# Shaping a minibinder against an S-phase kinase-associated protein

The target is an S-phase kinase-associated protein from asterids, possibly a single domain of it.

Target sequence: MSSSKTIVLRSSDGETFVVDEVVAVESQTIKHMIEDGCADTSIPLPNVTSKILSKVIEYCKKHVETPNSDERSLKRILNPLILTL

Starting design: SEKEKIAEKIIEAIINRLKKRLEEVKKSGSLRAKYTFIFDIIVSTAYFEKRVKKKAKISEEDLERFIERLRKRLKKLLEELKKN

In silico complex, binder last:
């Protein structure tokens, strides 16, 4: 099977995240970047560490896979993220 | 200047879209809406940089100044989210 299209994100501490496009477009901004031709190369995210970015990506993956997942467990991921922003 | 006008137009477009998303978060109370809003905030400066570079030749000094202006506005939106 041919691979699906991916988006490459790079955290402030240098970690690279290769993310399926289906997951990445949970961000409307990334969707706009794709439409504008601004997502061909890696997207540096200098304002977010790999620890935080991995949590965001983890949530988006879970939502794409299981749209009705338990919101209580997801709050445990999000509340620390909000505090560190 | 013409570069300032271009940069400010892009900043305003980004902020206006995020304000609409924030209103959706406040209205729904949805964890998904909050989470995707945070994702949008995280990627906004990268989008701004790529967008402005396509439209104008901007010195590194000016780019940093515009990015800092955008960051301040993004921080205000995050503070509004935290109040909710």
């Amino acid at each position: 099977m041919s691979s699906s299209k991916t988006i490459v994100l790079r955290s402030s501490d240098g970690e690279t995240f290769v993310v399926d496009e289906v997951v990445a477009v949970e961000s409307q901004t990334i969707k706009h970047m794709i439409e504008d031709g601004c997502a061909d190369t890696s997207i540096p995210l200098p304002n977010v560490t790999s620890k935080i970015l991995s949590k965001v990506i983890e949530y988006c993956k879970k939502h794409v896979e299981t749209p009705n997942s338990d919101e209580r467990s997801l709050k445990r991921i999000l509340n620390p993220l909000i505090l560190t922003l | 200047s013409e570069k300032e006008k271009i940069a400010e137009k892009i900043i305003e477009a980004i902020i206006n879209r995020l304000k609409k998303r924030l209103e959706e978060v406040k209205k729904s109370g949805s964890l998904r809406a909050k989470y995707t809003f945070i994702f949008d905030i995280i990627v906004s400066t990268a989008y701004f940089e790529k967008r402005v570079k396509k439209k104008a030749k901007i010195s590194e000094e000016d780019l940093e100044r515009f990015i800092e202006r955008l960051r301040k506005r993004l921080k205000k939106l995050l503070e509004e989210l935290k109040k909710n």

All structures and outcomes here are computed, so every statement about binding is a prediction, not a measurement.

The 84-residue binder lays its second helix across the target. In the middle, binder I38, F39, I42 and V43 meet a hydrophobic surface that includes target I30, L45, V56 and L81. At one end, binder R32 forms a salt bridge with target E26. At the other, binder Y47, K50 and R51 meet the target's stretch from T29 to T41. Mutations always refer to the binder.

## Along the second helix

Problem 1. Do L31V, V43Y and R51L compromise predicted binding relative to the starting design?

Solution. No, they roughly match it. The shorter V31 gives up target K75 and L78, while L51 trades a salt bridge with target D36 for packing on C38. Y43 reaches target L9 and S27, but binder F39 loses both. Gains and losses may cancel, and the starting design remains the running best.

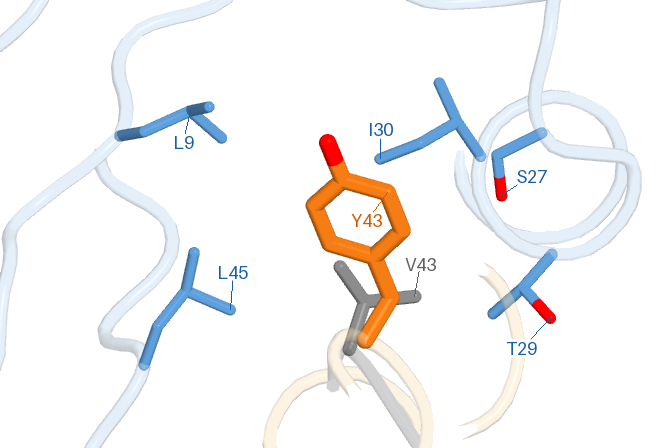
V43Y near target L9, S27, T29, I30 and L45, with the old side chain gray, the new one orange and target residues blue. These views use one predicted model apiece and draw its polar contacts as dashes; the discussion ignores those that don't recur across predictions.

Problem 2. Do Y35M and K50R do anything to predicted binding?

Solution. Yes, they strengthen it, and both are kept. The flexible M35 loses tyrosine's hydrogen bond to the backbone of target Y59 but reaches hydrophobic V56 and L74. R50 keeps lysine's bond to target T41 and adds bonds to the backbone of C38, T41 and S42, a good use of arginine's many donors. Either mutation could be responsible.

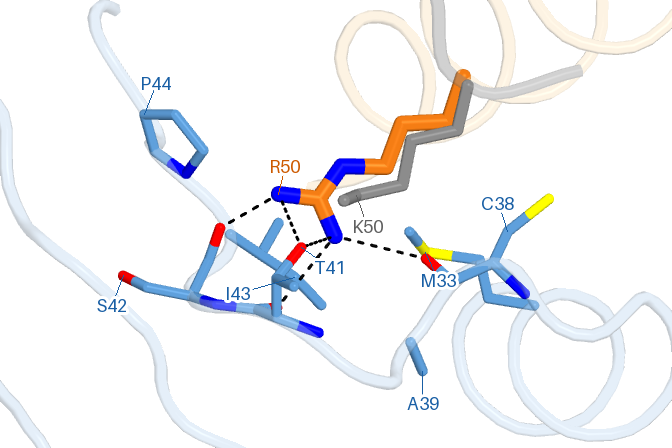
K50R beside target M33, C38, T41, S42 and I43.

Problem 3. Does the R32L, M35I variant hold the modelled target more tightly?

Solution. Seemingly not; its grip stays similar, and it is set aside. L32 loses the salt bridge to target E26 but still rests on Y59 and H63. I35 leaves target Y59 for I77, L78 and L81, apparently exchanging one hydrophobic fit for another.

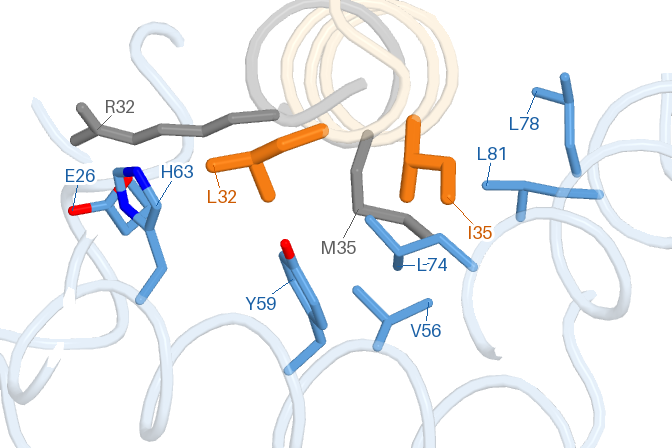
R32L and M35I among target E26, V56, Y59, H63, L74 and L81.

Problem 4. Should the R32H, Y47N variant be considered a predicted downgrade from the running best?

Solution. No, essentially a lateral move, and it is not kept. H32 replaces the salt bridge with hydrogen bonds to target E26, Y59 and H63. N47 stays on target T29 and M33 but loses H32 and the bond to D36, so that bond seems dispensable, at least in this pairing.

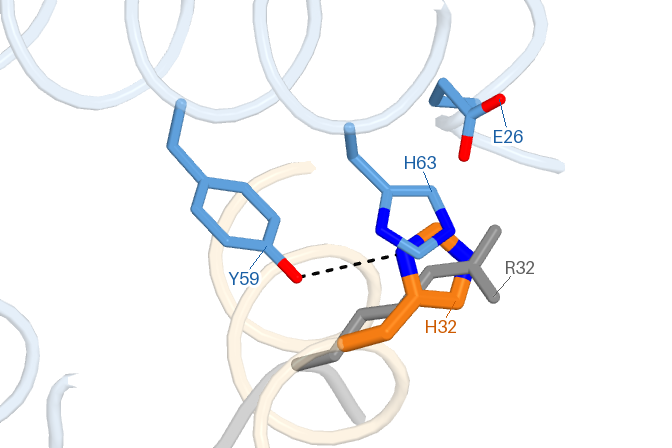
R32H facing target E26, Y59 and H63.

## The rim around target D36 and the hydrophobic middle

Problem 5. Is predicted binding tighter or looser after R51L alone?

Solution. Tighter, and L51 joins the running best. The salt bridge to target D36 disappears, and leucine packs on both D36 and C38. An exposed ion pair competes with water, so nonpolar cover may be worth more here. The tie in trial 1 suggests that the accompanying mutations, or the earlier background, mask this benefit.

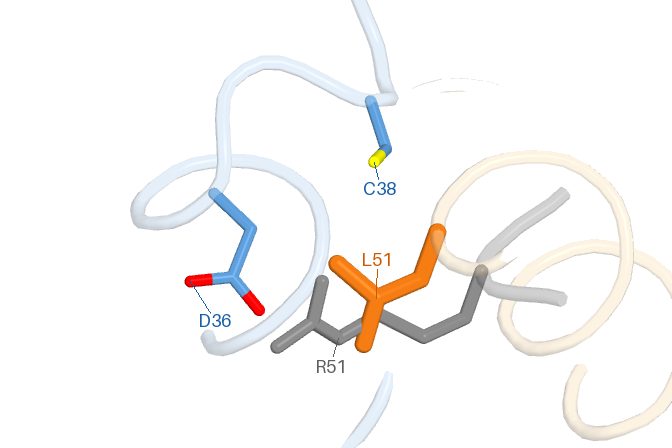
R51L next to target D36 and C38.

Problem 6. Do Y47F, L51A and K54E compromise predicted binding?

Solution. Yes, severely, and they are dropped. F47 loses target H32 and the bond to D36, while A51 is too short to keep any steady contact. E54 barely reaches the target but puts negative charge near its acidic D36. Stripping this rim in several places plausibly explains the fall.

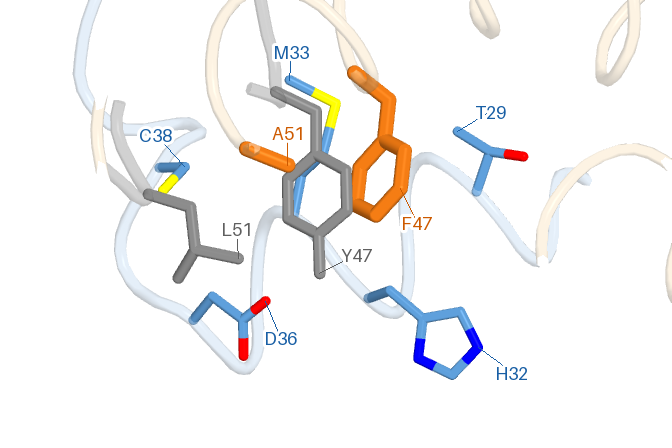
Y47F and L51A by target T29, H32, M33, D36 and C38.

Problem 7. Do R21L and M35L do anything to binding in the model?

Solution. Yes, they weaken it, so neither is kept. Position 21, on the first helix, only grazes target Q28 either way. L35 gains target L74 but loses V56, I77 and L81. Leucine's shape may fit less well than methionine's, though R21L could share the blame.

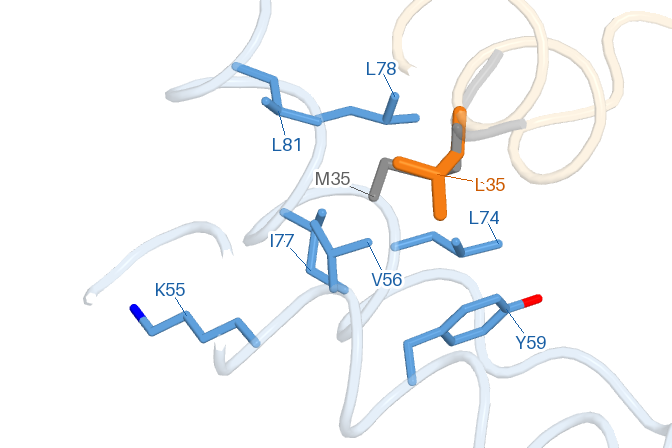
M35L among target V56, Y59, L74, I77, L78 and L81.

## Outlying positions and the face toward target T29

Problem 8. Is the E8K, K57P variant expected to hold the target more tightly?

Solution. Seemingly not; its grip stays similar, and the running best stands. Neither position 8 in the first helix nor position 57 in a loop makes steady target contact, before or after, which probably explains the indifference.

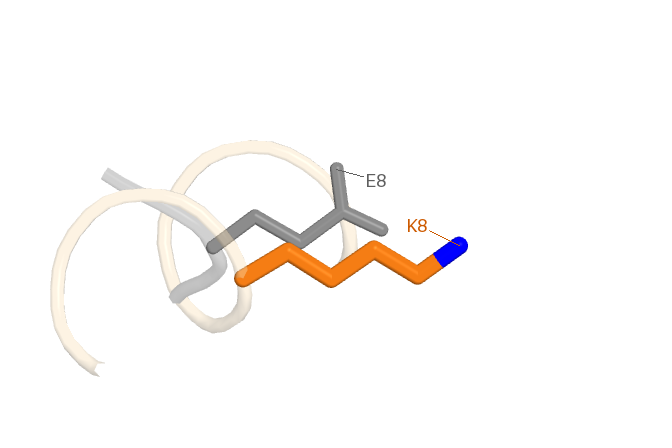
E8K, with no target residue close enough to draw.

Problem 9. Should we count the K34L, V43L, Y47L variant as a predicted downgrade?

Solution. Yes, a large one, and it is discarded. L34 contacts target L74 in place of L78, L43 keeps valine's partners, and L47 loses the bond to target D36. The whole binder shifts, pulling its L31 off target K75 and L78. The shift may matter more than any single lost contact.

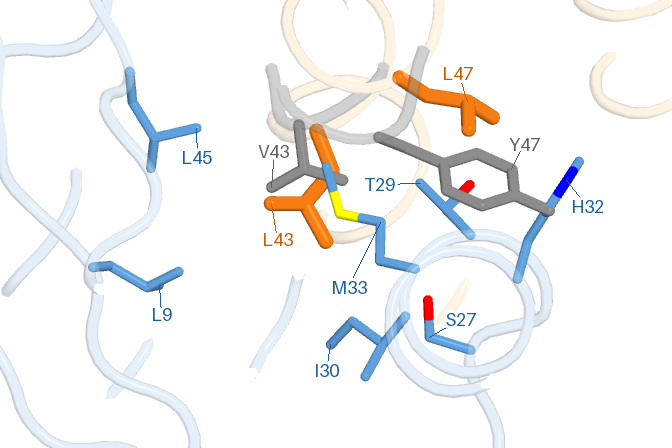
V43L and Y47L against target T29, I30, H32, M33 and L45.

Problem 10. Tighter or looser predicted binding after S44A?

Solution. Neither, really, so S44 stays. Serine and alanine both just brush target T29, and the hydroxyl appears to add little.

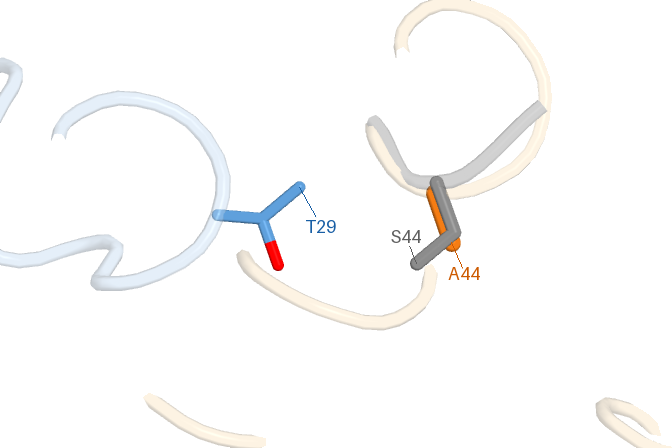
S44A near target T29.

Problem 11. Do Y47K and K82M compromise modelled binding relative to the running best?

Solution. Yes, and both are rejected. K47 hydrogen-bonds to target H32 instead of D36. On the third helix, M82 gives up lysine's bond to the backbone of target L85 and packs on target L78 and I82. Binder L31 also loses target E71, K75 and L78, so the cost may be spread along the interface.

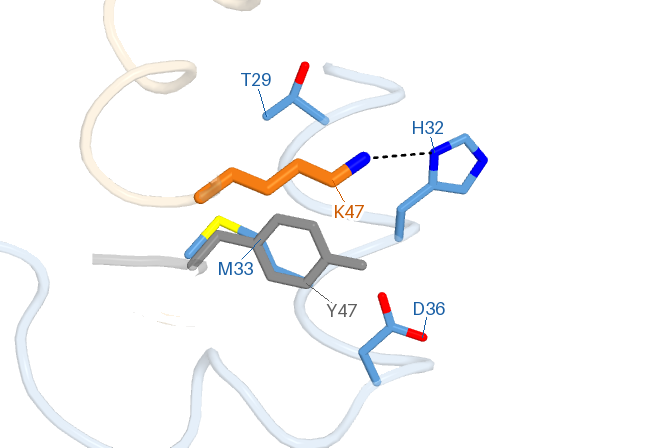
Y47K beside target T29, H32, M33 and D36.

## The central groove and the edge at target E26

Problem 12. Do T36L, I38V and I42A do anything to predicted binding?

Solution. Yes, they strengthen it, and all are carried forward. L36 rests on target E26, as threonine does. The smaller V38 adds target L78 and I82 to L81 and L85, while A42 only skims L45 and V48, where isoleucine packs. Binder F39 gains target L45 and L53. Less bulk may let the helix settle better, but no mutation is tested alone.

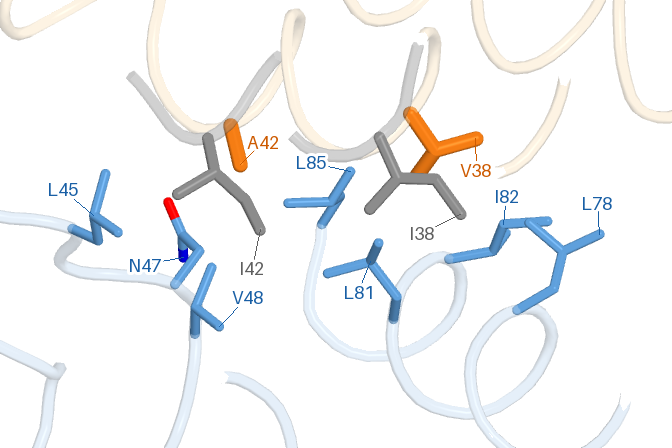
I38V and I42A facing target L45, V48, L78, L81, I82 and L85.

Problem 13. Does the L36W, L51M variant grip the modelled target more tightly?

Solution. Seemingly not; its grip loosens, and both leucines stay. W36 adds a hydrogen bond to target E26 and packing on S27 and C60, while M51 keeps leucine's partners. Binder F39 loses target L53, perhaps through crowding, but the contacts do not clearly explain the decline.

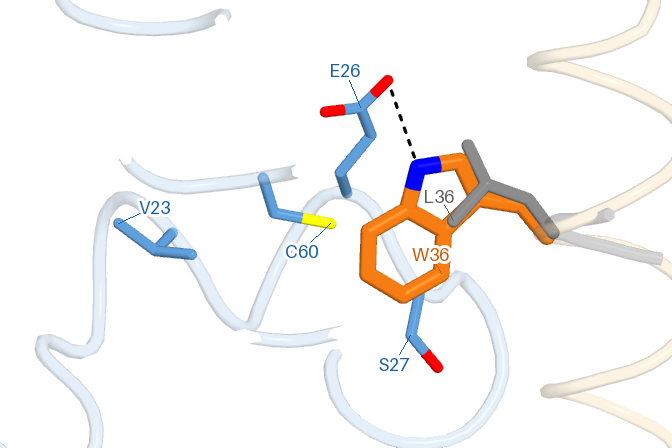
L36W beside target E26, S27 and C60.

Problem 14. Is R32L on its own a predicted downgrade?

Solution. No, essentially a lateral move, and R32 stays. Leucine loses the salt bridge to target E26 and the hydrogen bond to H63 but still packs on Y59 and H63. Together with trials 3 and 4, this suggests that positive charge is optional here.

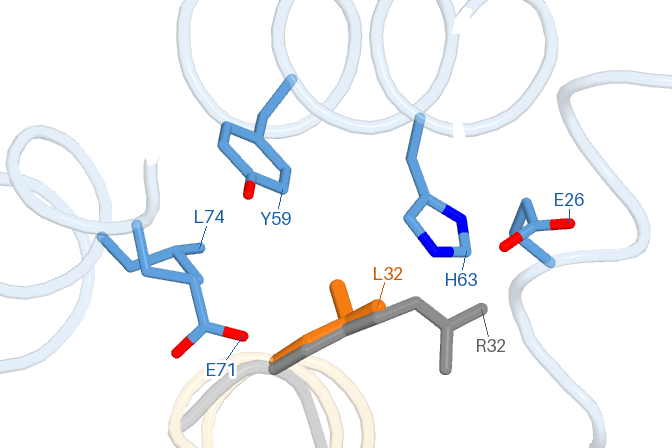
R32L near target E26, Y59 and H63.

Problem 15. Tighter or looser in the model after V43R?

Solution. Far looser, and it is rejected. Valine sits against target T29 and L45, whereas with arginine no reliable bound arrangement emerges. Since bulky tyrosine is tolerated in trial 1's combination, burying a charge is a likelier cause than size alone.

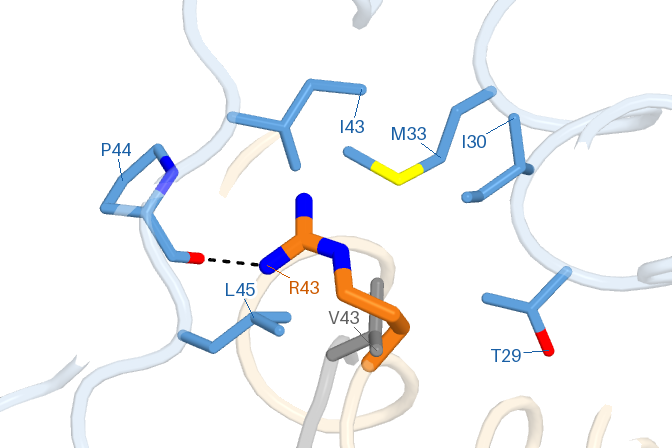
V43R with target T29, I30, M33 and L45.

Problem 16. Does D40E compromise predicted binding?

Solution. Yes, so D40 stays. Glutamate keeps the hydrogen bond to the backbone of target Q28 but loses the one to S27. The charge is unchanged, which suggests that aspartate's shorter reach suits this site.

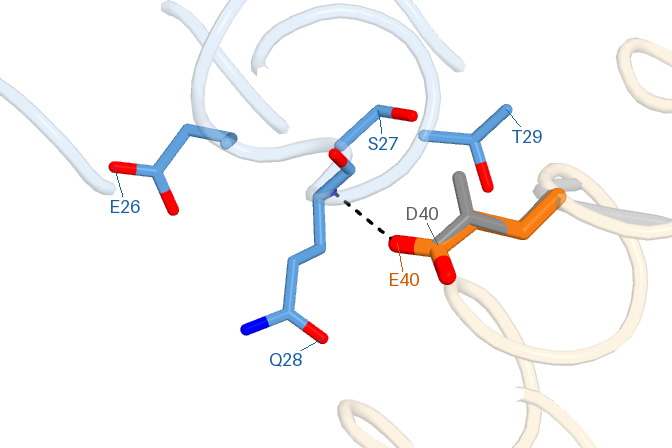
D40E against target S27, Q28 and T29.

Problem 17. Do L31M, R32K and Y47W do anything to computed binding?

Solution. Yes, they weaken it, and none is kept. M31 loses target L78. K32 keeps the salt bridge to target E26 but no longer packs on H63, and W47 still bonds to target D36 without packing on it. These small packing losses may add up.

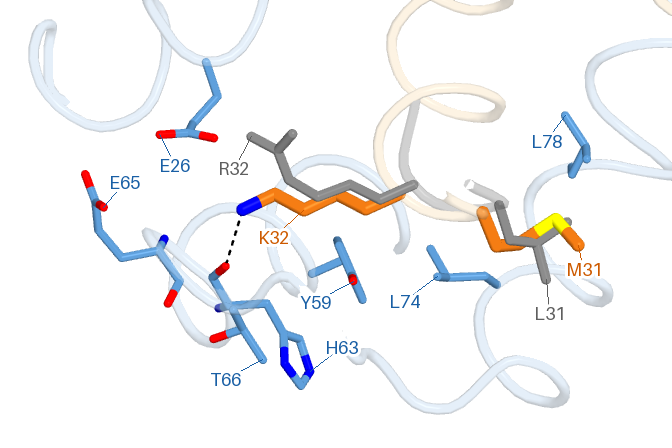
R32K and L31M near target E26, Y59, H63 and L74.

## What the target asks of a binder

The best design comes from trial 12 and carries Y35M, T36L, I38V, I42A, K50R and R51L. It is predicted to bind far better than the start, with a confidently modelled interface.

Final design: SEKEKIAEKIIEAIINRLKKRLEEVKKSGSLRAKMLFVFDIAVSTAYFERLVKKKAKISEEDLERFIERLRKRLKKLLEELKKN

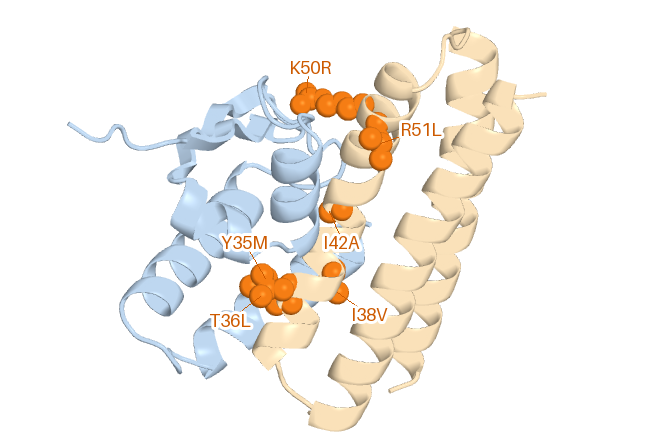
The final complex, with the target pale blue, the binder pale orange and side chains that differ from the start as orange spheres.

The predictions favor a second helix with a hydrophobic middle: binder L31, M35, L36, F39 and V43, with small V38 and A42 leaving room. Polar groups fit at the edges, where short D40 bonds to target S27 and Q28, and R50 to the backbone around target T41. Position 51 prefers leucine to arginine. Tyrosine is the safest choice at 47, although asparagine is tolerated in one pairing. Position 32 accepts several side chains that pack on target Y59 and H63, charged or not.

The predictions argue against arginine at 43, a longer acid at 40, and stripping the contacts of 47 and 51 together.